Nanobody mutations at the surface of an Oxalobacter DUF3168 protein

The nanobody covers a patch of β-strands and flanking loops on a DUF3168 domain-containing protein from Oxalobacter. Both the structures and the binding changes described here come from computation, and none has been measured.

Target sequence: MSLQSEFETLVGASCDNRVYPNVAPAEAEKPYLTYFRASSVPATLDMDSEEVIQLFNTVLQVDACAATYTEAVNLAHDVRMKLREWERQNKVRQEKDLYEVETGLHHVVCEISVWHP

Starting nanobody: QVQLVETGGGLVQPGGSLRLSCAASGFSDPESPMGWARQVPGKGLEWVSYIYYKGAAYYQDSVKGRFTISRDNAKSTVYLQMNSLKPEDTAVYYCATIEYDEDSNEVIISWGQGTQVTVSS

The predicted pose of the binder on its target:
């Protein structure tokens, strides 16, 4: 299972599985989550090695998007609670609020560092 | 500055067991993954096993079922229990902390001095 699929499975129940990579459909029901991979950095060893396990740190940016600020905050909180139960070592690096004028949506934006194979 | 102190290496017969220990101090995020890498003679370094702060562990295929990694978070110590040792497990084993540096967006690996494990009939 990819990191992306694992993340979608982890947080899906918080928003009736409305979890979209990169962009949401224009007519998506609210609230929903979008996410993208902001970076991925390997724990690099000697290039001569074979049959090795790998370890990456990936930063996901996750937006909790809703028609009201309270709904966005509540969705982001639910996401943070699920992250605490995730077996992947992770850390919320930053959380911030913004308002998207074009859609009229409130966003709570989370940057999450995740260790994974 | 991270300091890693390894113990537990030595000479053992095939089929024997050893337990490696490594105490770590000075790392900026003590909740970072810890692990063991080894350098087999004539080859480069390879990850053997690593373990998350919460205890989820990962192993390379050649050691699965024979090696067990564990950590004691209160002591910042990682262990590698090595059972059913084979001559091909002969290597210098290095303890490591694996940290993500948010400022540089880099993974920083800190190493111990290494401990020799020799499996010889």
């Amino acid at each position: 299972m990819s990191l992306q699929s694992e993340f979608e499975t982890l947080v899906g129940a918080s928003c009736d599985n409305r979890v979209y990579p990169n962009v949401a459909p224009a007519e998506a029901e609210k609230p929903y989550l979008t996410y993208f991979r902001a970076s991925s950095v390997p724990a690099t060893l000697d290039m001569d090695s074979e049959e090795v396990i790998q370890l990456f740190n990936t930063v996901l940016q996750v937006d909790a998007c809703a028609a009201t600020y309270t709904e966005a905050v509540n969705l982001a909180h639910d996401v943070r609670m699920k992250l605490r139960e995730w077996e992947r070592q992770n850390k919320v690096r930053q959380e911030k609020d913004l308002y998207e004028v074009e859609t009229g949506l409130h966003h709570v934006v989370c940057e999450i560092s995740v260790w994974h194979p | 500055q991270v300091q890693l102190v390894e113990t537990g290496g030595g000479l053992v017969q095939p089929g024997g067991s050893l337990r490696l220990s490594c105490a770590a101090s000075g790392f900026s995020d003590p909740e970072s993954p810890m692990g063991w890498a080894r350098q087999v003679p004539g080859k480069g370094l390879e990850w053997v096993s690593y373990i998350y702060y919460k205890g989820a562990a990962y192993y390379q295929d050649s050691v699965k079922g024979r090696f067990t990694i564990s950590r004691d978070n209160a002591k910042s110590t990682v262990y590698l229990q090595m059972n059913s040792l084979k001559p091909e497990d002969t290597a210098v084993y290095y303890c490591a902390t694996i940290e993500y540096d948010e400022d540089s967006n880099e993974v920083i690996i800190s190493w111990g001095q290494g401990t020799q494990v020799t499996v010889s009939s």

Numbering runs sequentially along each chain, without an antibody scheme. Mutations are always in the nanobody, and target residues are marked as such. At the outset, CDR3 lies across target V41, N57, V59 and W115, while CDR2 reaches from target I53 and L55 to R88 and Q89. This design is the current lead until a variant improves on it.

1. Under I109R, predicted binding is worse. The CDR3 isoleucine only grazes target A43, T44 and L45. Arginine adds a hydrogen bond to the target T44 backbone, but nanobody I98 loses target L55 and V107 loses target P42. The new bond apparently does not pay for the disturbed packing.

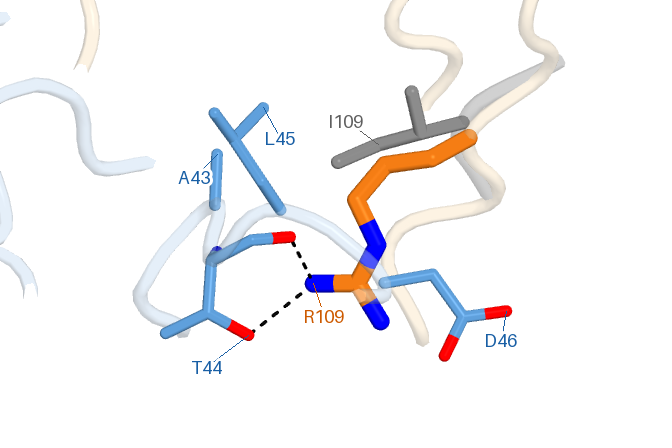
I109R beside target A43, T44, L45 and D46, with the old side chain gray, the new one orange and the target blue. In every panel, a dashed line is a polar contact in that particular model; the discussion ignores those that don't recur across predictions.

2. The computed outcome of E102D/I109K is a loss of binding. In CDR3, D102 keeps the salt bridge to target R93 and adds one to K91, while K109 bonds to the target T44 backbone and pairs with D46. Nanobody I98 and V107 lose the same packing as before, which may outweigh the extra charge pairs.

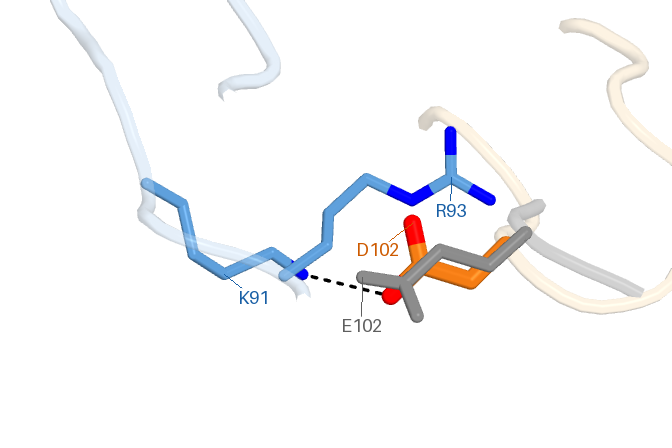
E102D with target K91 and R93.

3. Set against the current lead, Y50W/Y53N/K54L/Y58M is predicted to bind more weakly. These CDR2 changes remove hydrogen bonds from position 50 to the target Q54 backbone, from 54 to the target R84 and W86 backbones, and from 58 to target R88. W50 also gives up packing on target I53 and L55. No single loss can be blamed.

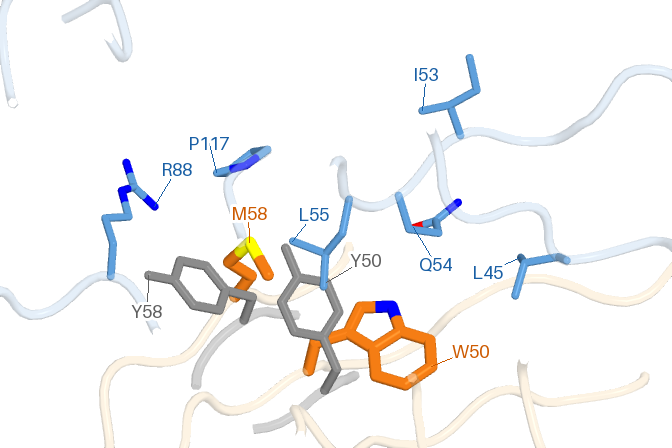
Y50W and Y58M near target I53, Q54, L55, R88 and P117.

4. The predicted change in binding for I98E is a large decrease. This CDR3 isoleucine rests on target L55 and W115, and with glutamate there is no reliable pose to inspect. Burying a carboxylate against those hydrophobic side chains would plausibly cost too much desolvation.

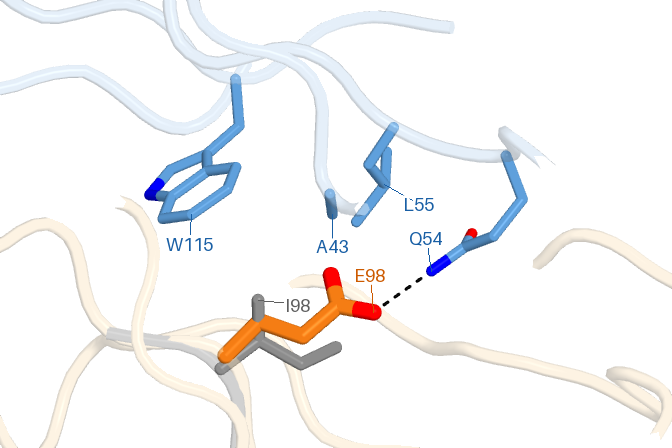
I98E near target L55 and W115.

5. Relative to the current lead, Y50F/Y52R makes a poorer binder in the prediction. F50 stays on target I53 and L55 but has no hydroxyl for the Q54 backbone. R52 retains the bond to the target W115 backbone and adds one to the E87 backbone, yet it stops packing on W115 and brings positive charge close to target R88, a likely penalty.

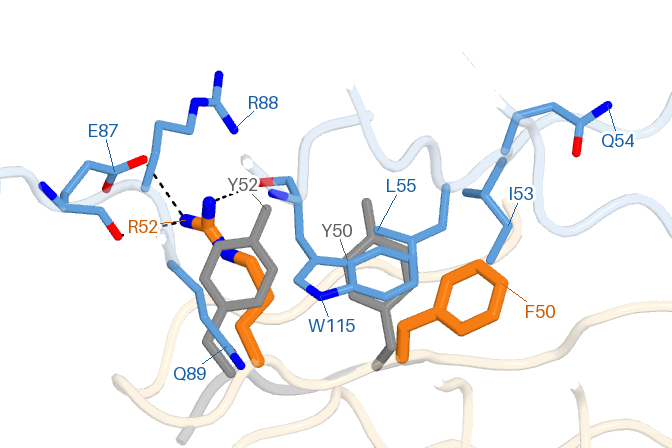
Y52R and Y50F among target I53, Q54, L55, R88 and W115.

6. Under Y50K/N105D, modelled binding is far worse. K50 bonds to the target I53 and Q54 backbones and still touches L55, but no longer packs on I53. Position 105 in CDR3 is marginal before and after. I suspect the charge replacing a ring at 50, although the pair does not isolate it.

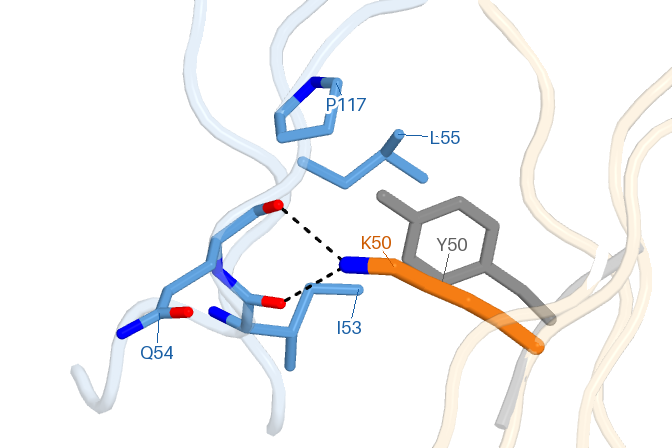
Y50K with target I53, Q54 and L55.

7. The predicted outcome of Y53M/Y59L/Y100F/V107T is a loss of binding. M53 loses the main-chain hydrogen bond to target Q89, and position 59 remains peripheral. In CDR3, F100 and T107 preserve their predecessors' packing, with T107 adding a bond to the target P42 backbone. So much survives that the contacts offer no clear explanation.

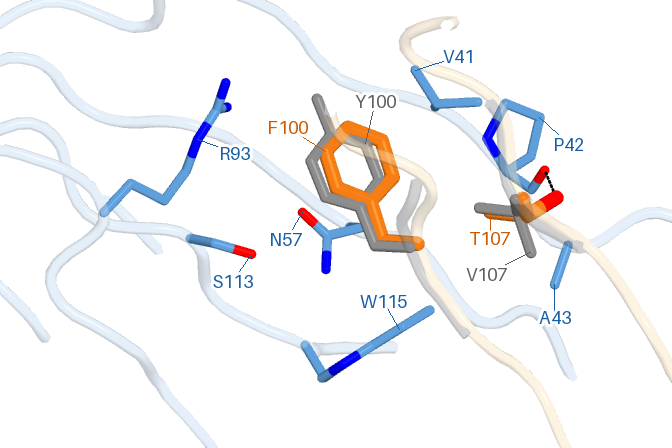
Y100F and V107T near target V41, P42, N57 and W115.

8. Compared with the current lead, E31W/P33L/E102K/I109V is expected to bind far more weakly. In CDR1, W31 makes a main-chain bond to target Q89, and L33 touches target L55 as well as W115. However, V109 has no stable contact, and K102 replaces the salt bridge to target R93 with a like-charge neighbor. That reversal is a plausible contributor among the four.

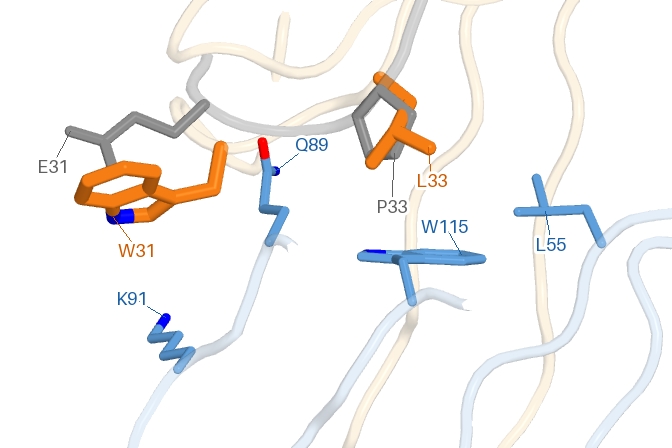
P33L and E31W near target L55, Q89 and W115.

9. The computed change in binding for Y52F is an increase. The CDR2 tyrosine packs on target R88, Q89 and W115 and bonds to the W115 backbone. Phenylalanine instead settles against target L55, W115, H116 and P117. Removing the hydroxyl seems to free the ring for a more hydrophobic seat, worth more than the lost bond. This variant becomes the current lead.

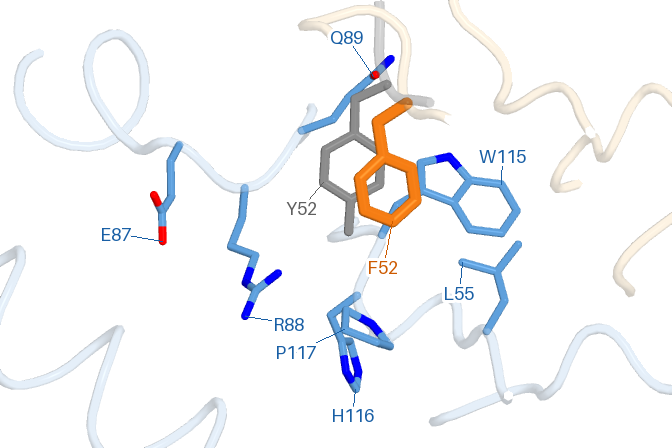
Y52F among target L55, R88, Q89, W115, H116 and P117.

10. Relative to the current lead, P33V/Y58E/Y100F/E102Y makes a better predicted binder. V33 keeps target L55 and W115, and E58 keeps target P117 while losing the bond to R88. F100 adds target V41 to its packing. Y102 trades salt bridges with target K91 and R93 for packing on V59, R93 and E111, plus a hydrogen bond to E111. Broader aromatic coverage may explain the gain, but the credit cannot be divided. All four mutations are carried forward.

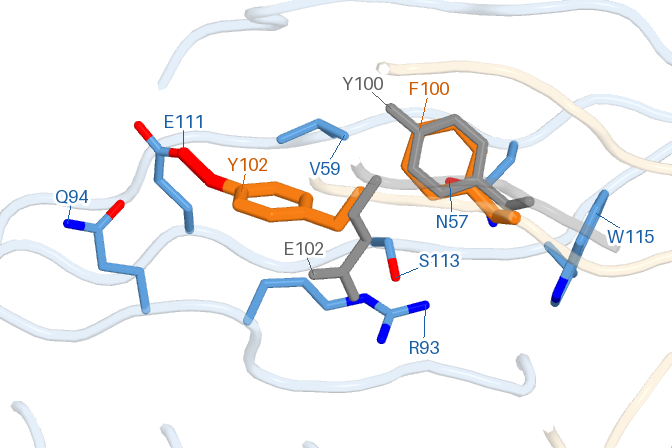
Y100F and E102Y over target N57, V59, R93, E111 and W115.

11. Under Y50H/E99L, predicted binding is essentially unaffected. H50 keeps only target L55, losing I53 and Q54, and position 99 hardly reaches target W115 either way. The nanobody framework gains main-chain bonds to target D46 and M47 while shedding other contacts, which may roughly balance the account. The current lead stays.

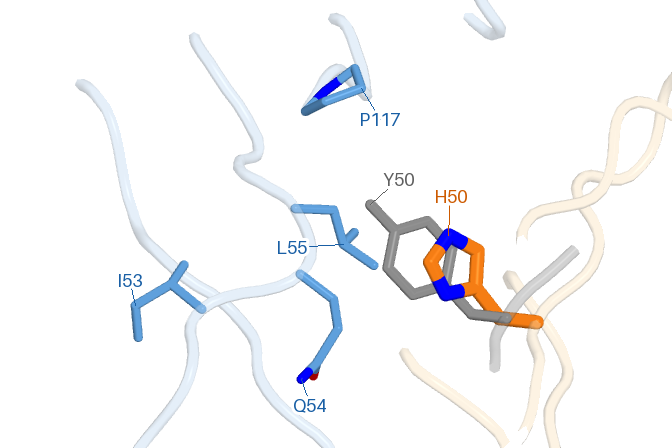
Y50H beside target I53, Q54 and L55.

12. The modelled outcome of Y102F is no real change in binding. The ring stays on target R93 and exchanges V59 and E111 for S113, giving up the hydrogen bond to E111. The hydroxyl therefore looks dispensable. The current lead keeps its tyrosine.

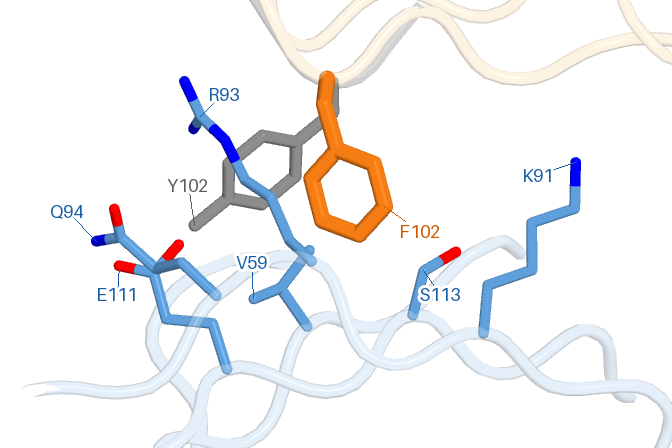
Y102F near target V59, R93, E111 and S113.

13. Against the current lead, F52K/Y59N is predicted to bind far more weakly. K52 abandons target L55, W115, H116 and P117, packing on Q89 with its charge near R88. Position 59 still only brushes target I53. The lysine is the likelier cause, echoing the earlier arginine at 52.

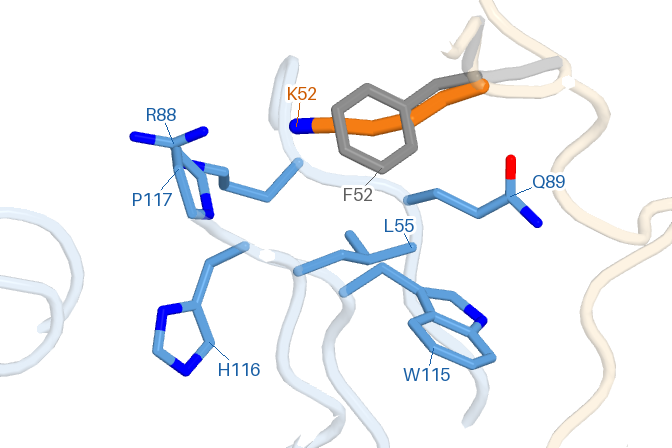
F52K among target L55, R88, Q89, W115 and P117.

14. The predicted change in binding for I109N is a decrease. Both side chains make only glancing contact with target L45, so the contacts do not explain it. Isoleucine may help support the shape of CDR3.

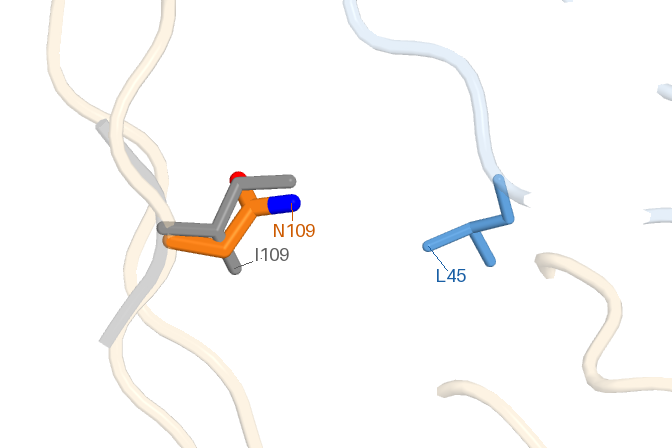
I109N beside target L45.

15. Relative to the current lead, E31S/Y102R yields a poorer binder by computation. S31 preserves the main-chain bond to target Q89. R102 packs on target R93 and bonds to it through its own backbone, but loses target V59 and E111. As with lysine here, a positive charge probably sits badly beside that arginine.

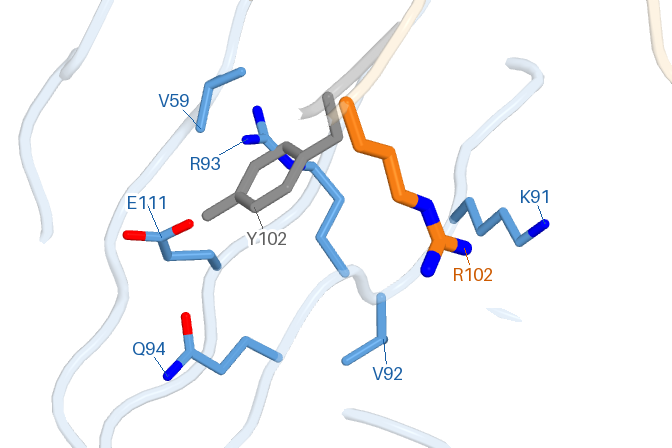
Y102R near target V59, R93 and E111.

16. Under V107W/I109R, expected binding is worse. W107 extends valine's contacts with target V41, A43 and W115 to L55, F56 and N57, and R109 again bonds to the target T44 backbone. Meanwhile nanobody I98 loses target W115, perhaps through crowding. Since I109R was unfavorable alone in the starting design, the tryptophan's own effect is unresolved.

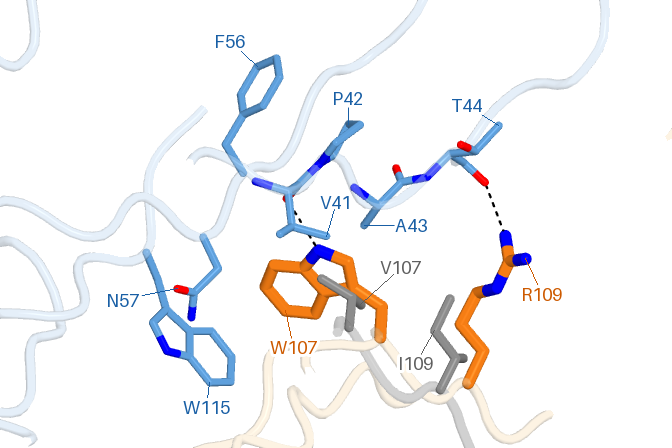
V107W and I109R near target V41, A43, T44, N57 and W115.

17. The computed outcome of S32T/Y50D/Y53F/F100L is a large loss of binding. Position 32 remains off the target, and F53 keeps the main-chain bond to target Q89. D50 loses its hold on target I53, Q54 and L55, while L100 retains target N57 but not V41, V59 or W115. The pose shifts, plausibly because two aromatic anchors disappear together.

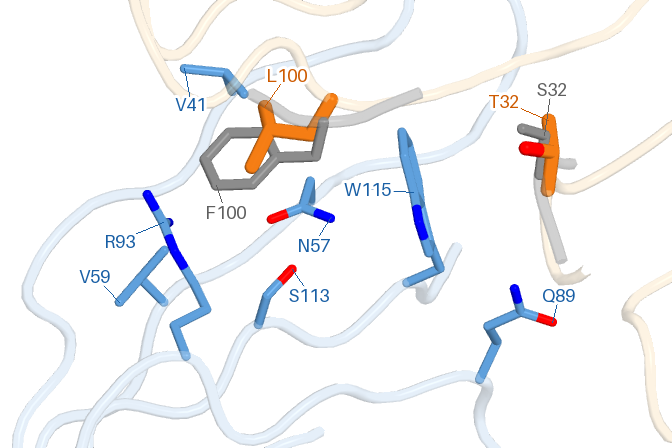
F100L and S32T near target V41, N57, V59, Q89 and W115.

18. Compared with the current lead, S32P/E106K is predicted to bind more tightly. Position 32 in CDR1 has no persistent target contact either way, and K106 in CDR3 just skims target V41. The contacts leave the gain unexplained, though loop stiffening or altered charge could contribute. Both mutations are kept.

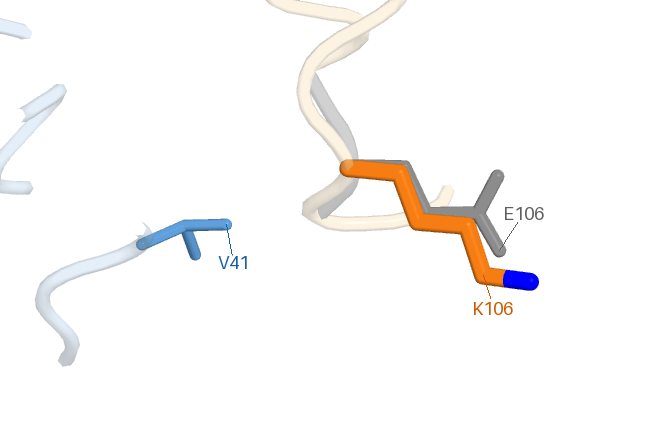
E106K beside target V41.

This last variant is the best overall. It carries S32P/P33V/Y52F/Y58E/Y100F/E102Y/E106K, has a confidently modelled interface, and is predicted to bind far better than the start.

Final nanobody: QVQLVETGGGLVQPGGSLRLSCAASGFSDPEPVMGWARQVPGKGLEWVSYIFYKGAAEYQDSVKGRFTISRDNAKSTVYLQMNSLKPEDTAVYYCATIEFDYDSNKVIISWGQGTQVTVSS

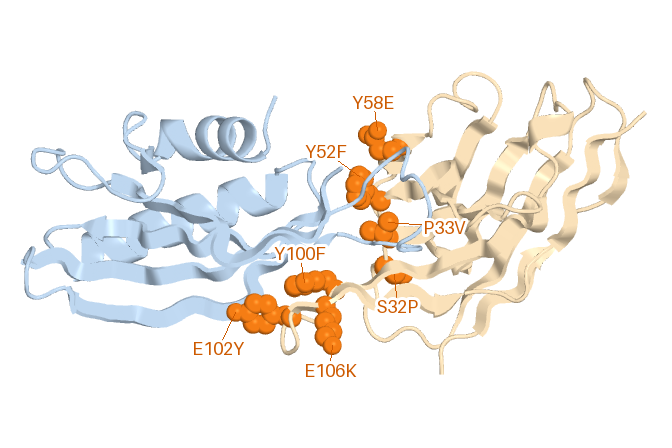
The final complex, with the target pale blue, the nanobody pale orange and side chains that differ from the start as orange spheres.

The predictions favor a binder that covers target L55 and W115 with hydrophobic side chains. Nanobody V33, F52 and I98 touch both, and phenylalanine over tyrosine at 52 is the one gain traced to a single mutation. Around this core they favor an aromatic ring at 100 over target V41, N57 and V59, and tyrosine or phenylalanine at 102 against target R93. Tyrosine at 50 suits target I53, Q54 and L55, with histidine tolerated alongside E99L. Valine at 107 covers target V41, A43 and W115, isoleucine remains preferred at 109, and framework L45, W47 and W111 close over target L45.

The predictions argue against glutamate at 98 and against arginine or asparagine at 109. Less directly, since these came with other mutations, they disfavor charge at 50 and positive charge at 52 or 102, beside target R88 and R93. On this surface, an extra hydrogen bond or salt bridge is not expected to make up for lost hydrophobic packing.